# Editing a minibinder against an Aquimarina nucleoside monophosphate kinase

The target is a nucleoside monophosphate kinase from Aquimarina.

Target sequence: MKIISIIYPPSKSLYNKLNNLYQKNYKIIFLPEIIRNNVLNESDLWSSINKDILSGKPIKDRDVCNLILEQISKNIDENYILLGFPKTPQQLKNLEDFLEVKRIDYKLIGVFNELENDIILKESYREKNKIVEISNLDDLSSLLI

Starting binder: QKITKENLAQYEDKEDFDNEEGLEGLIPLKLKDGKYKAYFIYDEKPKIKILTRKELEKYVKIK

The predicted pose of the binder on its target:
Amino acid sequence: MKIISIIYPPSKSLYNKLNNLYQKNYKIIFLPEIIRNNVLNESDLWSSINKDILSGKPIKDRDVCNLILEQISKNIDENYILLGFPKTPQQLKNLEDFLEVKRIDYKLIGVFNELENDIILKESYREKNKIVEISNLDDLSSLLI
Amino acid sequence: QKITKENLAQYEDKEDFDNEEGLEGLIPLKLKDGKYKAYFIYDEKPKIKILTRKELEKYVKIK
């Protein structure tokens, strides 16, 4: 499993662009699309998320992680692009621990803007994974092919 | 107030919607007076706004 984490601020425009260019090779994980498709889902997880949203509260980090990890676990033969996740050292650890406990063979690459100043997050990625720093998202093509 | 099939507005994303940085999602609920209670989902926390159809259509195309 190849996982490309794009630590740029996520957007609908970026999601649409990546889908248009790379949907044959990657499943694009974009949290707003998952939420939109699940607003009527009455599972324990979605009831918790929707309660927080309707109360004006942030979605719990655990719930975000569980959603994304569930999407990745559905098909271990897919490659994934994750938009804006993991964006904290704790989220990265949760992803790595999940994949390792499940014994999923994976390669994770963190894609950062060259001007990104979150040194702690970058070093967290470098502990077990690779990072790539780019100035333009068009430079992704050599990485994703 | 709960999300139901009857109060959930159906919409399409606009191609030029992307002018609001950090907006991750939108849940628009129809109100009896023809306005919408819109839950804007940001990384930090949701914001709740009461919008007319015209105001909401700055972000999405209501079906």

All structures and binding effects here come from computation, not measurement.

## Round 1: E24→R

Relative to the starting binder, our first baseline, E24→R does essentially nothing to predicted binding. On the binder's first strand, E24 rests against target P32. Arginine keeps that contact, reaches target F30 and hydrogen-bonds to the backbone of P10. Elsewhere, binder D43 loses its salt bridge to target K87, so gains and losses may cancel. The baseline stays.

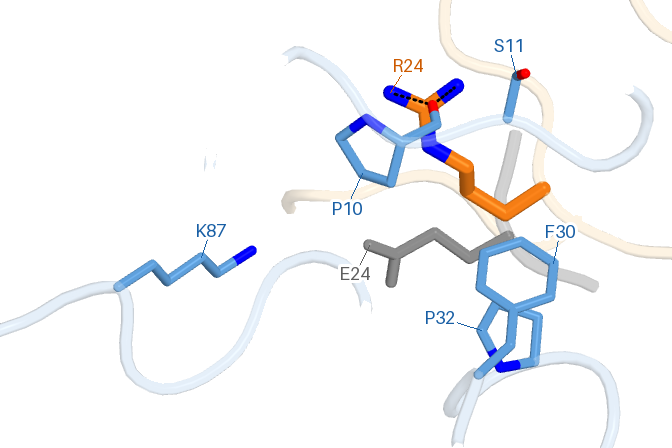
E24→R near target P10, F30 and P32, with the old side chain gray, the new one orange and target residues blue. These views use one predicted model apiece and draw its polar contacts as dashes; a bond that most other predictions lack is treated as absent in the text.

## Round 2: L8→D, I27→V and I48→V

The likely effect of these edits is weaker predicted binding. Loop residue L8 packs against the target's hydrophobic V39 and L40, whereas charged aspartate only grazes L40. On the first strand, the shorter V27 trades target V39 and I53 for I35, while V48 on the third settles against target G56. The whole pose shifts, so no single edit can be blamed.

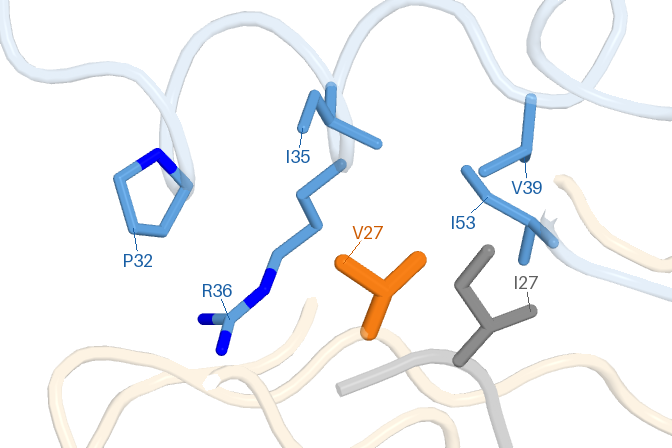
I27→V near target I35, V39 and I53.

## Round 3: E24→Y, I27→F and L29→V

The predicted change in binding is a decrease. Originally, E24 contacts target P32, I27 contacts V39 and I53, and L29 brushes L54. With all three changed on the same strand, the binder has no reliable placement, leaving no new contacts to interpret.

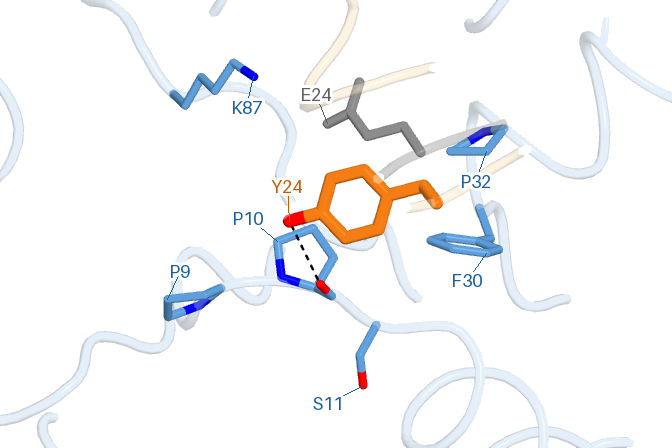
E24→Y near target P10, F30 and P32.

## Round 4: D13→Q

Compared with the baseline, D13→Q reduces predicted binding. This loop aspartate forms salt bridges with target K12 and R36, despite lying near the like-charged E33. Neutral glutamine still hydrogen-bonds to R36 but leaves K12. The salt bridges appear to be worth more than relief from the repulsion.

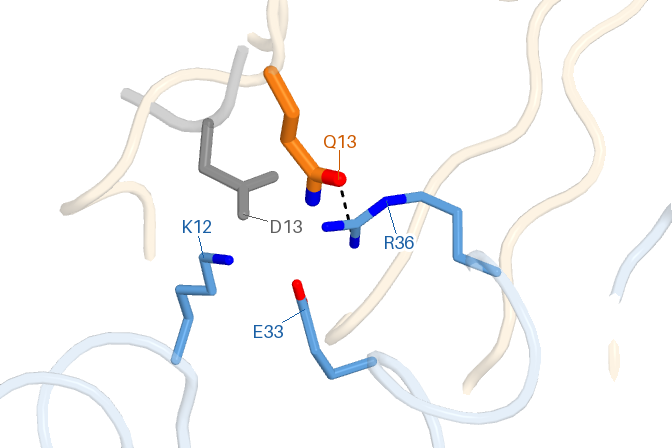
D13→Q beside target K12, E33 and R36.

## Round 5: I27→F

The expected effect of I27→F is much weaker binding. Isoleucine fits against target V39 and I53, but with phenylalanine no dependable pose emerges. Both are hydrophobic, which suggests that the ring's size or shape is the trouble.

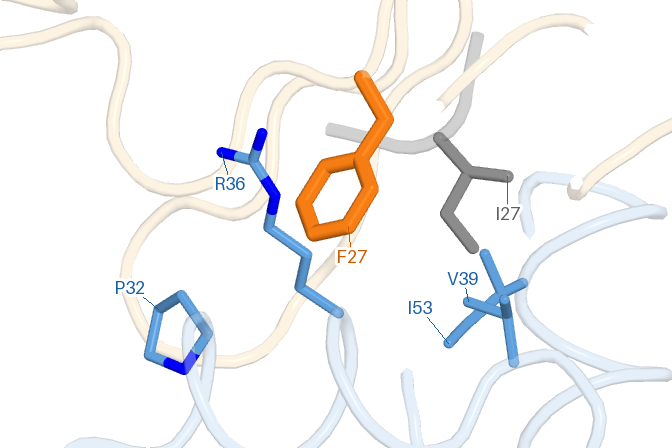
I27→F near target R36, V39 and I53.

## Round 6: F17→D

For F17→D, the computed change in binding is an increase. The loop phenylalanine has no lasting target contact, while aspartate lies against target K12. A negative group plausibly suits that lysine, although no salt bridge is seen. This variant becomes the baseline.

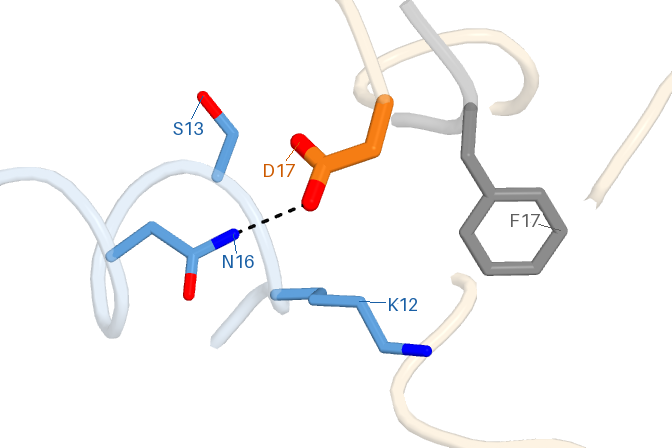
F17→D near target K12, S13 and N16.

## Round 7: E24→Y

What E24→Y alone does to predicted binding is reduce it sharply. Glutamate contacts target P32, but the tyrosine variant cannot be placed with confidence, so contacts offer no explanation. The baseline keeps E24.

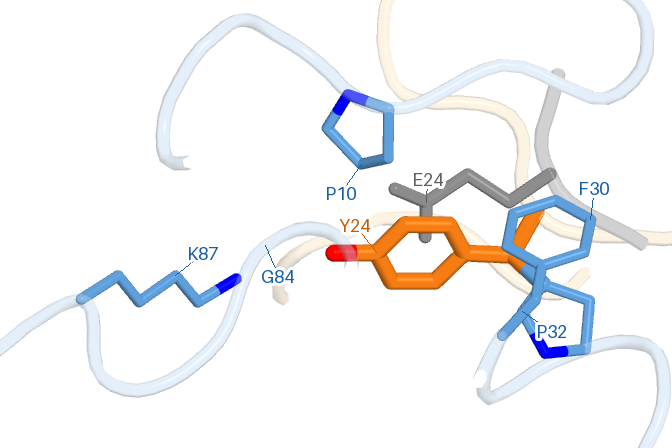
E24→Y near target F30, P32 and K87.

## Round 8: E24→Y, G25→L and K45→N

The likely effect of this combination is stronger predicted binding. Y24 now packs against target K12, F30, P32 and R36, and hydrogen-bonds to K12, E33 and R36. Tyrosine suits such a mixed surface, offering both a broad ring and a hydroxyl. Where G25 only skims target P32, L25 makes a backbone hydrogen bond to R36, and neighboring L26 gains target P32 and I35. On the third strand, N45 largely gives up the lysine's contact with target P58.

Since tyrosine alone fares badly, its context matters. Replacing flexible glycine may steady the strand, but nothing separates that edit from K45→N. All three enter the baseline.

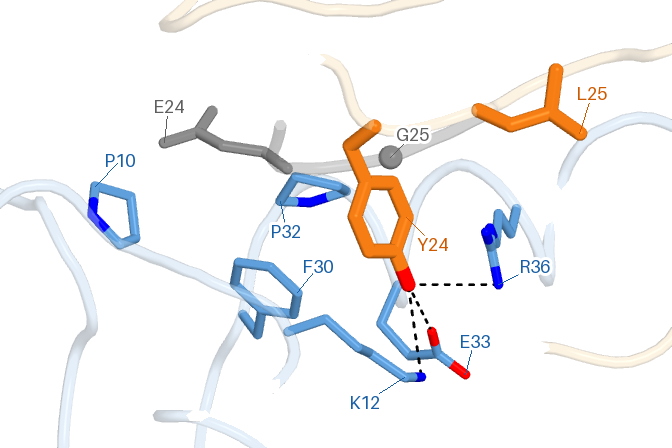
E24→Y and G25→L near target K12, F30, P32, E33 and R36.

## Round 9: L8→I

The modelled change in binding for L8→I is a decrease. Leucine touches both target V39 and L40, whereas isoleucine reaches only L40. Binder L25 also loses its backbone hydrogen bond to target R36. Moving the side chain's branch point may be enough to disturb the fit.

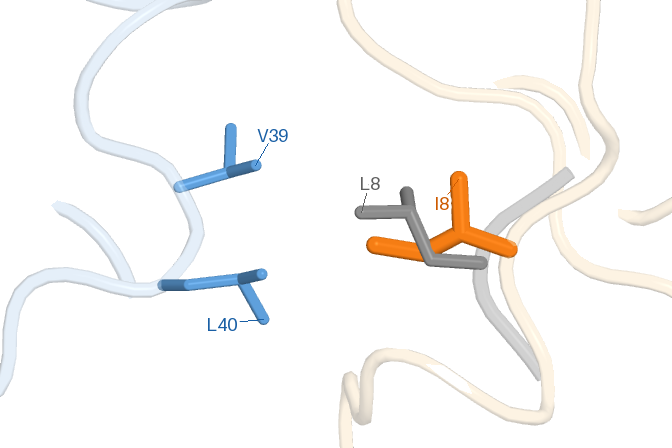
L8→I beside target V39 and L40.

## Round 10: I3→Q and T4→V

Relative to the baseline, this pair greatly reduces predicted binding. In the N-terminal loop, I3 packs against target V39 and L54, but polar glutamine holds neither. V4 sits closer against target L40 than threonine does. Losing the hydrophobic anchor at position 3 is a plausible cause, though it is not tested alone.

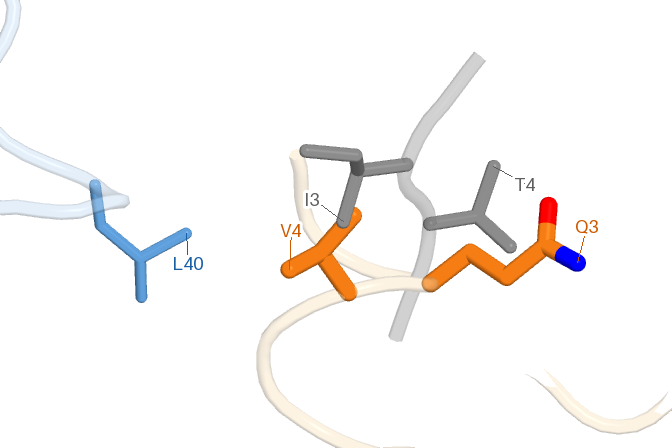
I3→Q and T4→V near target L40, with the old binder laid onto the new pose.

## Round 11: E44→Y and P46→T

The expected effect of these edits is stronger binding. In the loop before the third strand, E44 forms a salt bridge with target K87. Tyrosine gives that up but packs against target L31, V64, K87 and Q91, hydrogen-bonds to Q91, and pairs backbone to backbone with I59.

T46 keeps proline's packing against target I53, G56 and K57, and adds hydrogen bonds to the backbone of G56 and K57. Unlike proline, threonine has hydrogen-bond donors to offer this exposed loop. Either edit could contribute, and both join the baseline.

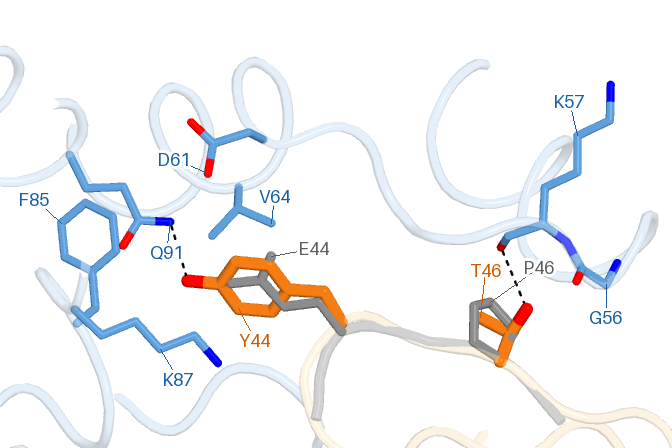
E44→Y and P46→T near target G56, K57, V64, K87 and Q91.

## Round 12: T4→I and Y24→E

For this pair, the predicted change in binding is a decrease. I4 reaches target V39, L40 and L54, where threonine only brushes L40, but binder I3 loses L40 and L54. Restored E24 keeps target F30 and P32 and bonds to the K12 backbone, yet lacks tyrosine's hydrogen bonds to E33 and R36. Those losses may outweigh what I4 adds.

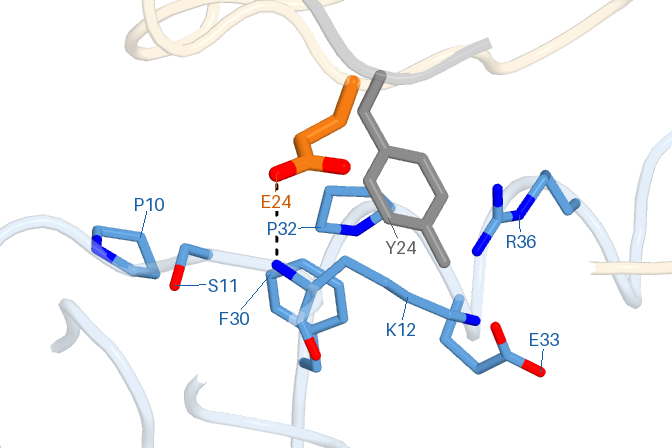
Y24→E near target K12, F30, P32, E33 and R36.

## Round 13: I27→R

What I27→R does to predicted binding is lower it greatly. Both side chains pack against target V39, so the contacts say little about why. A long, charged residue may fit poorly between this hydrophobic patch and the target's positive R36.

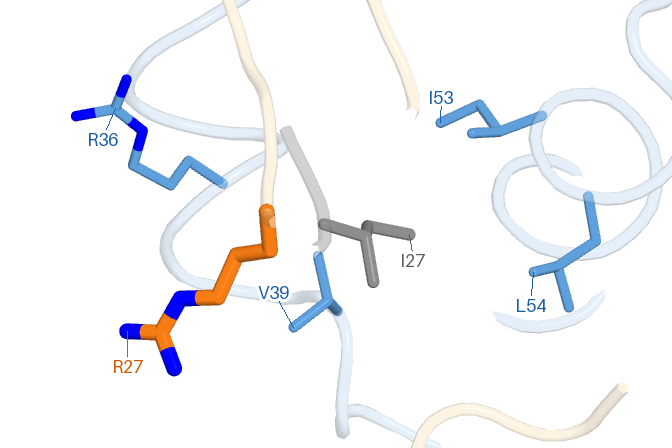
I27→R near target R36, V39, I53 and L54.

## Round 14: Y11→V, L29→V and Y44→R

The expected effect of this trio is much weaker binding. Loop residue Y11 packs against and hydrogen-bonds to target R36, while valine makes no stable contact. V29 loses leucine's faint touch on target L54. R44 keeps target I59 and V64 and gains a salt bridge to D61, but loses L31, K87 and Q91. The new charge pair apparently cannot offset the combined losses.

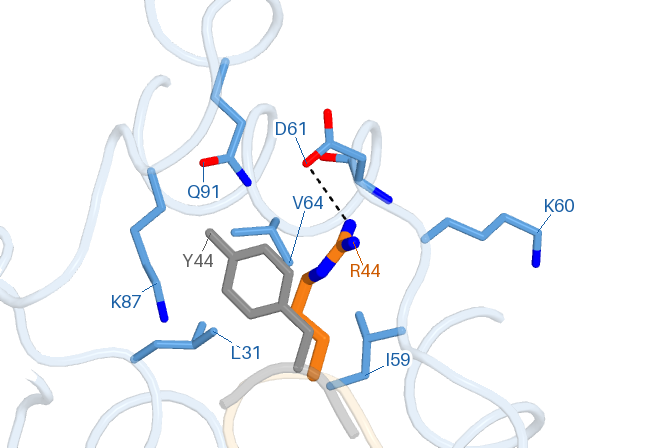
Y44→R near target L31, I59, D61, V64, K87 and Q91.

## Round 15: Y11→V, Y44→R and N45→K

The computed change in binding here is a decrease. V11 again lets go of target R36. R44 bonds to target I59 and D61 without tyrosine's packing, and K45 lacks even asparagine's light contact with target P58. Both variants that remove Y11 and Y44 fall short, though neither tells us which tyrosine matters more.

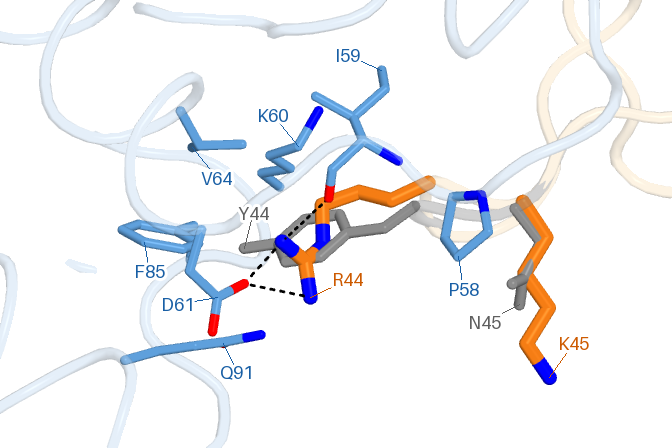
Y44→R and N45→K near target P58, I59, D61, V64 and Q91.

## Round 16: L26→F

Against the baseline, L26→F sharply reduces predicted binding. This first-strand leucine nestles against target P32, I35 and I53. Phenylalanine exchanges P32 for R36, and distant binder Y44 loses its hydrogen bond to target Q91. The larger ring may nudge the binder out of its best fit.

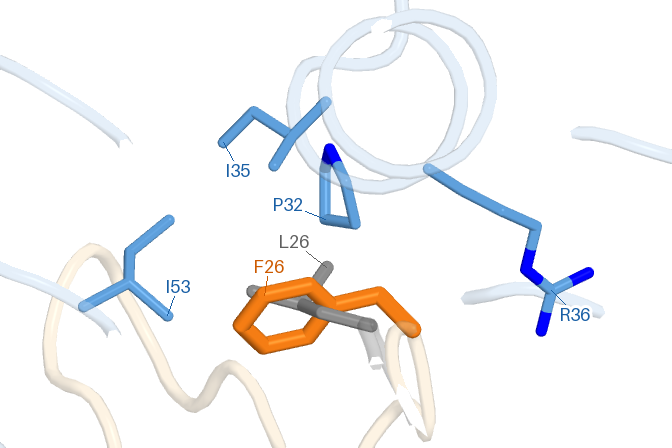
L26→F near target P32, I35, R36 and I53.

## The final design

The best design is the baseline from round 11, carrying F17→D, E24→Y, G25→L, E44→Y, K45→N and P46→T. It has a confidently modelled interface and is predicted to bind far better than the start.

Final binder: QKITKENLAQYEDKEDDDNEEGLYLLIPLKLKDGKYKAYFIYDYNTKIKILTRKELEKYVKIK

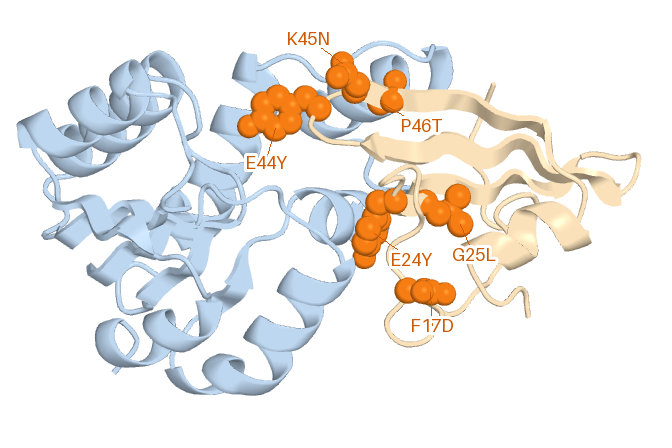
The final complex, with the target pale blue, the binder pale orange and side chains that differ from the start as orange spheres.

## What this target wants from a binder

On the target's hydrophobic surface of P32, I35, V39, L40, I53 and L54, the predictions favor aliphatic side chains: binder I3, L8, L26 and I27. Shape seems to matter, so avoid phenylalanine at 26 or 27, arginine at 27 and isoleucine at 8. A polar residue at 3 is also suspect.

Around target K12 and R36, they favor aspartates at binder positions 13 and 17, and tyrosines at 11 and 24 that combine packing with hydrogen bonding. Y24 is favored only in the company of L25 and N45, so keep them together.

Toward target V64, K87 and Q91, they favor tyrosine at binder position 44, paired with T46 to hydrogen-bond to the backbone of target G56 and K57. The best design here combines broad packing with hydrogen bonds at 44, and variants that offer a salt bridge there instead are all predicted to bind less well.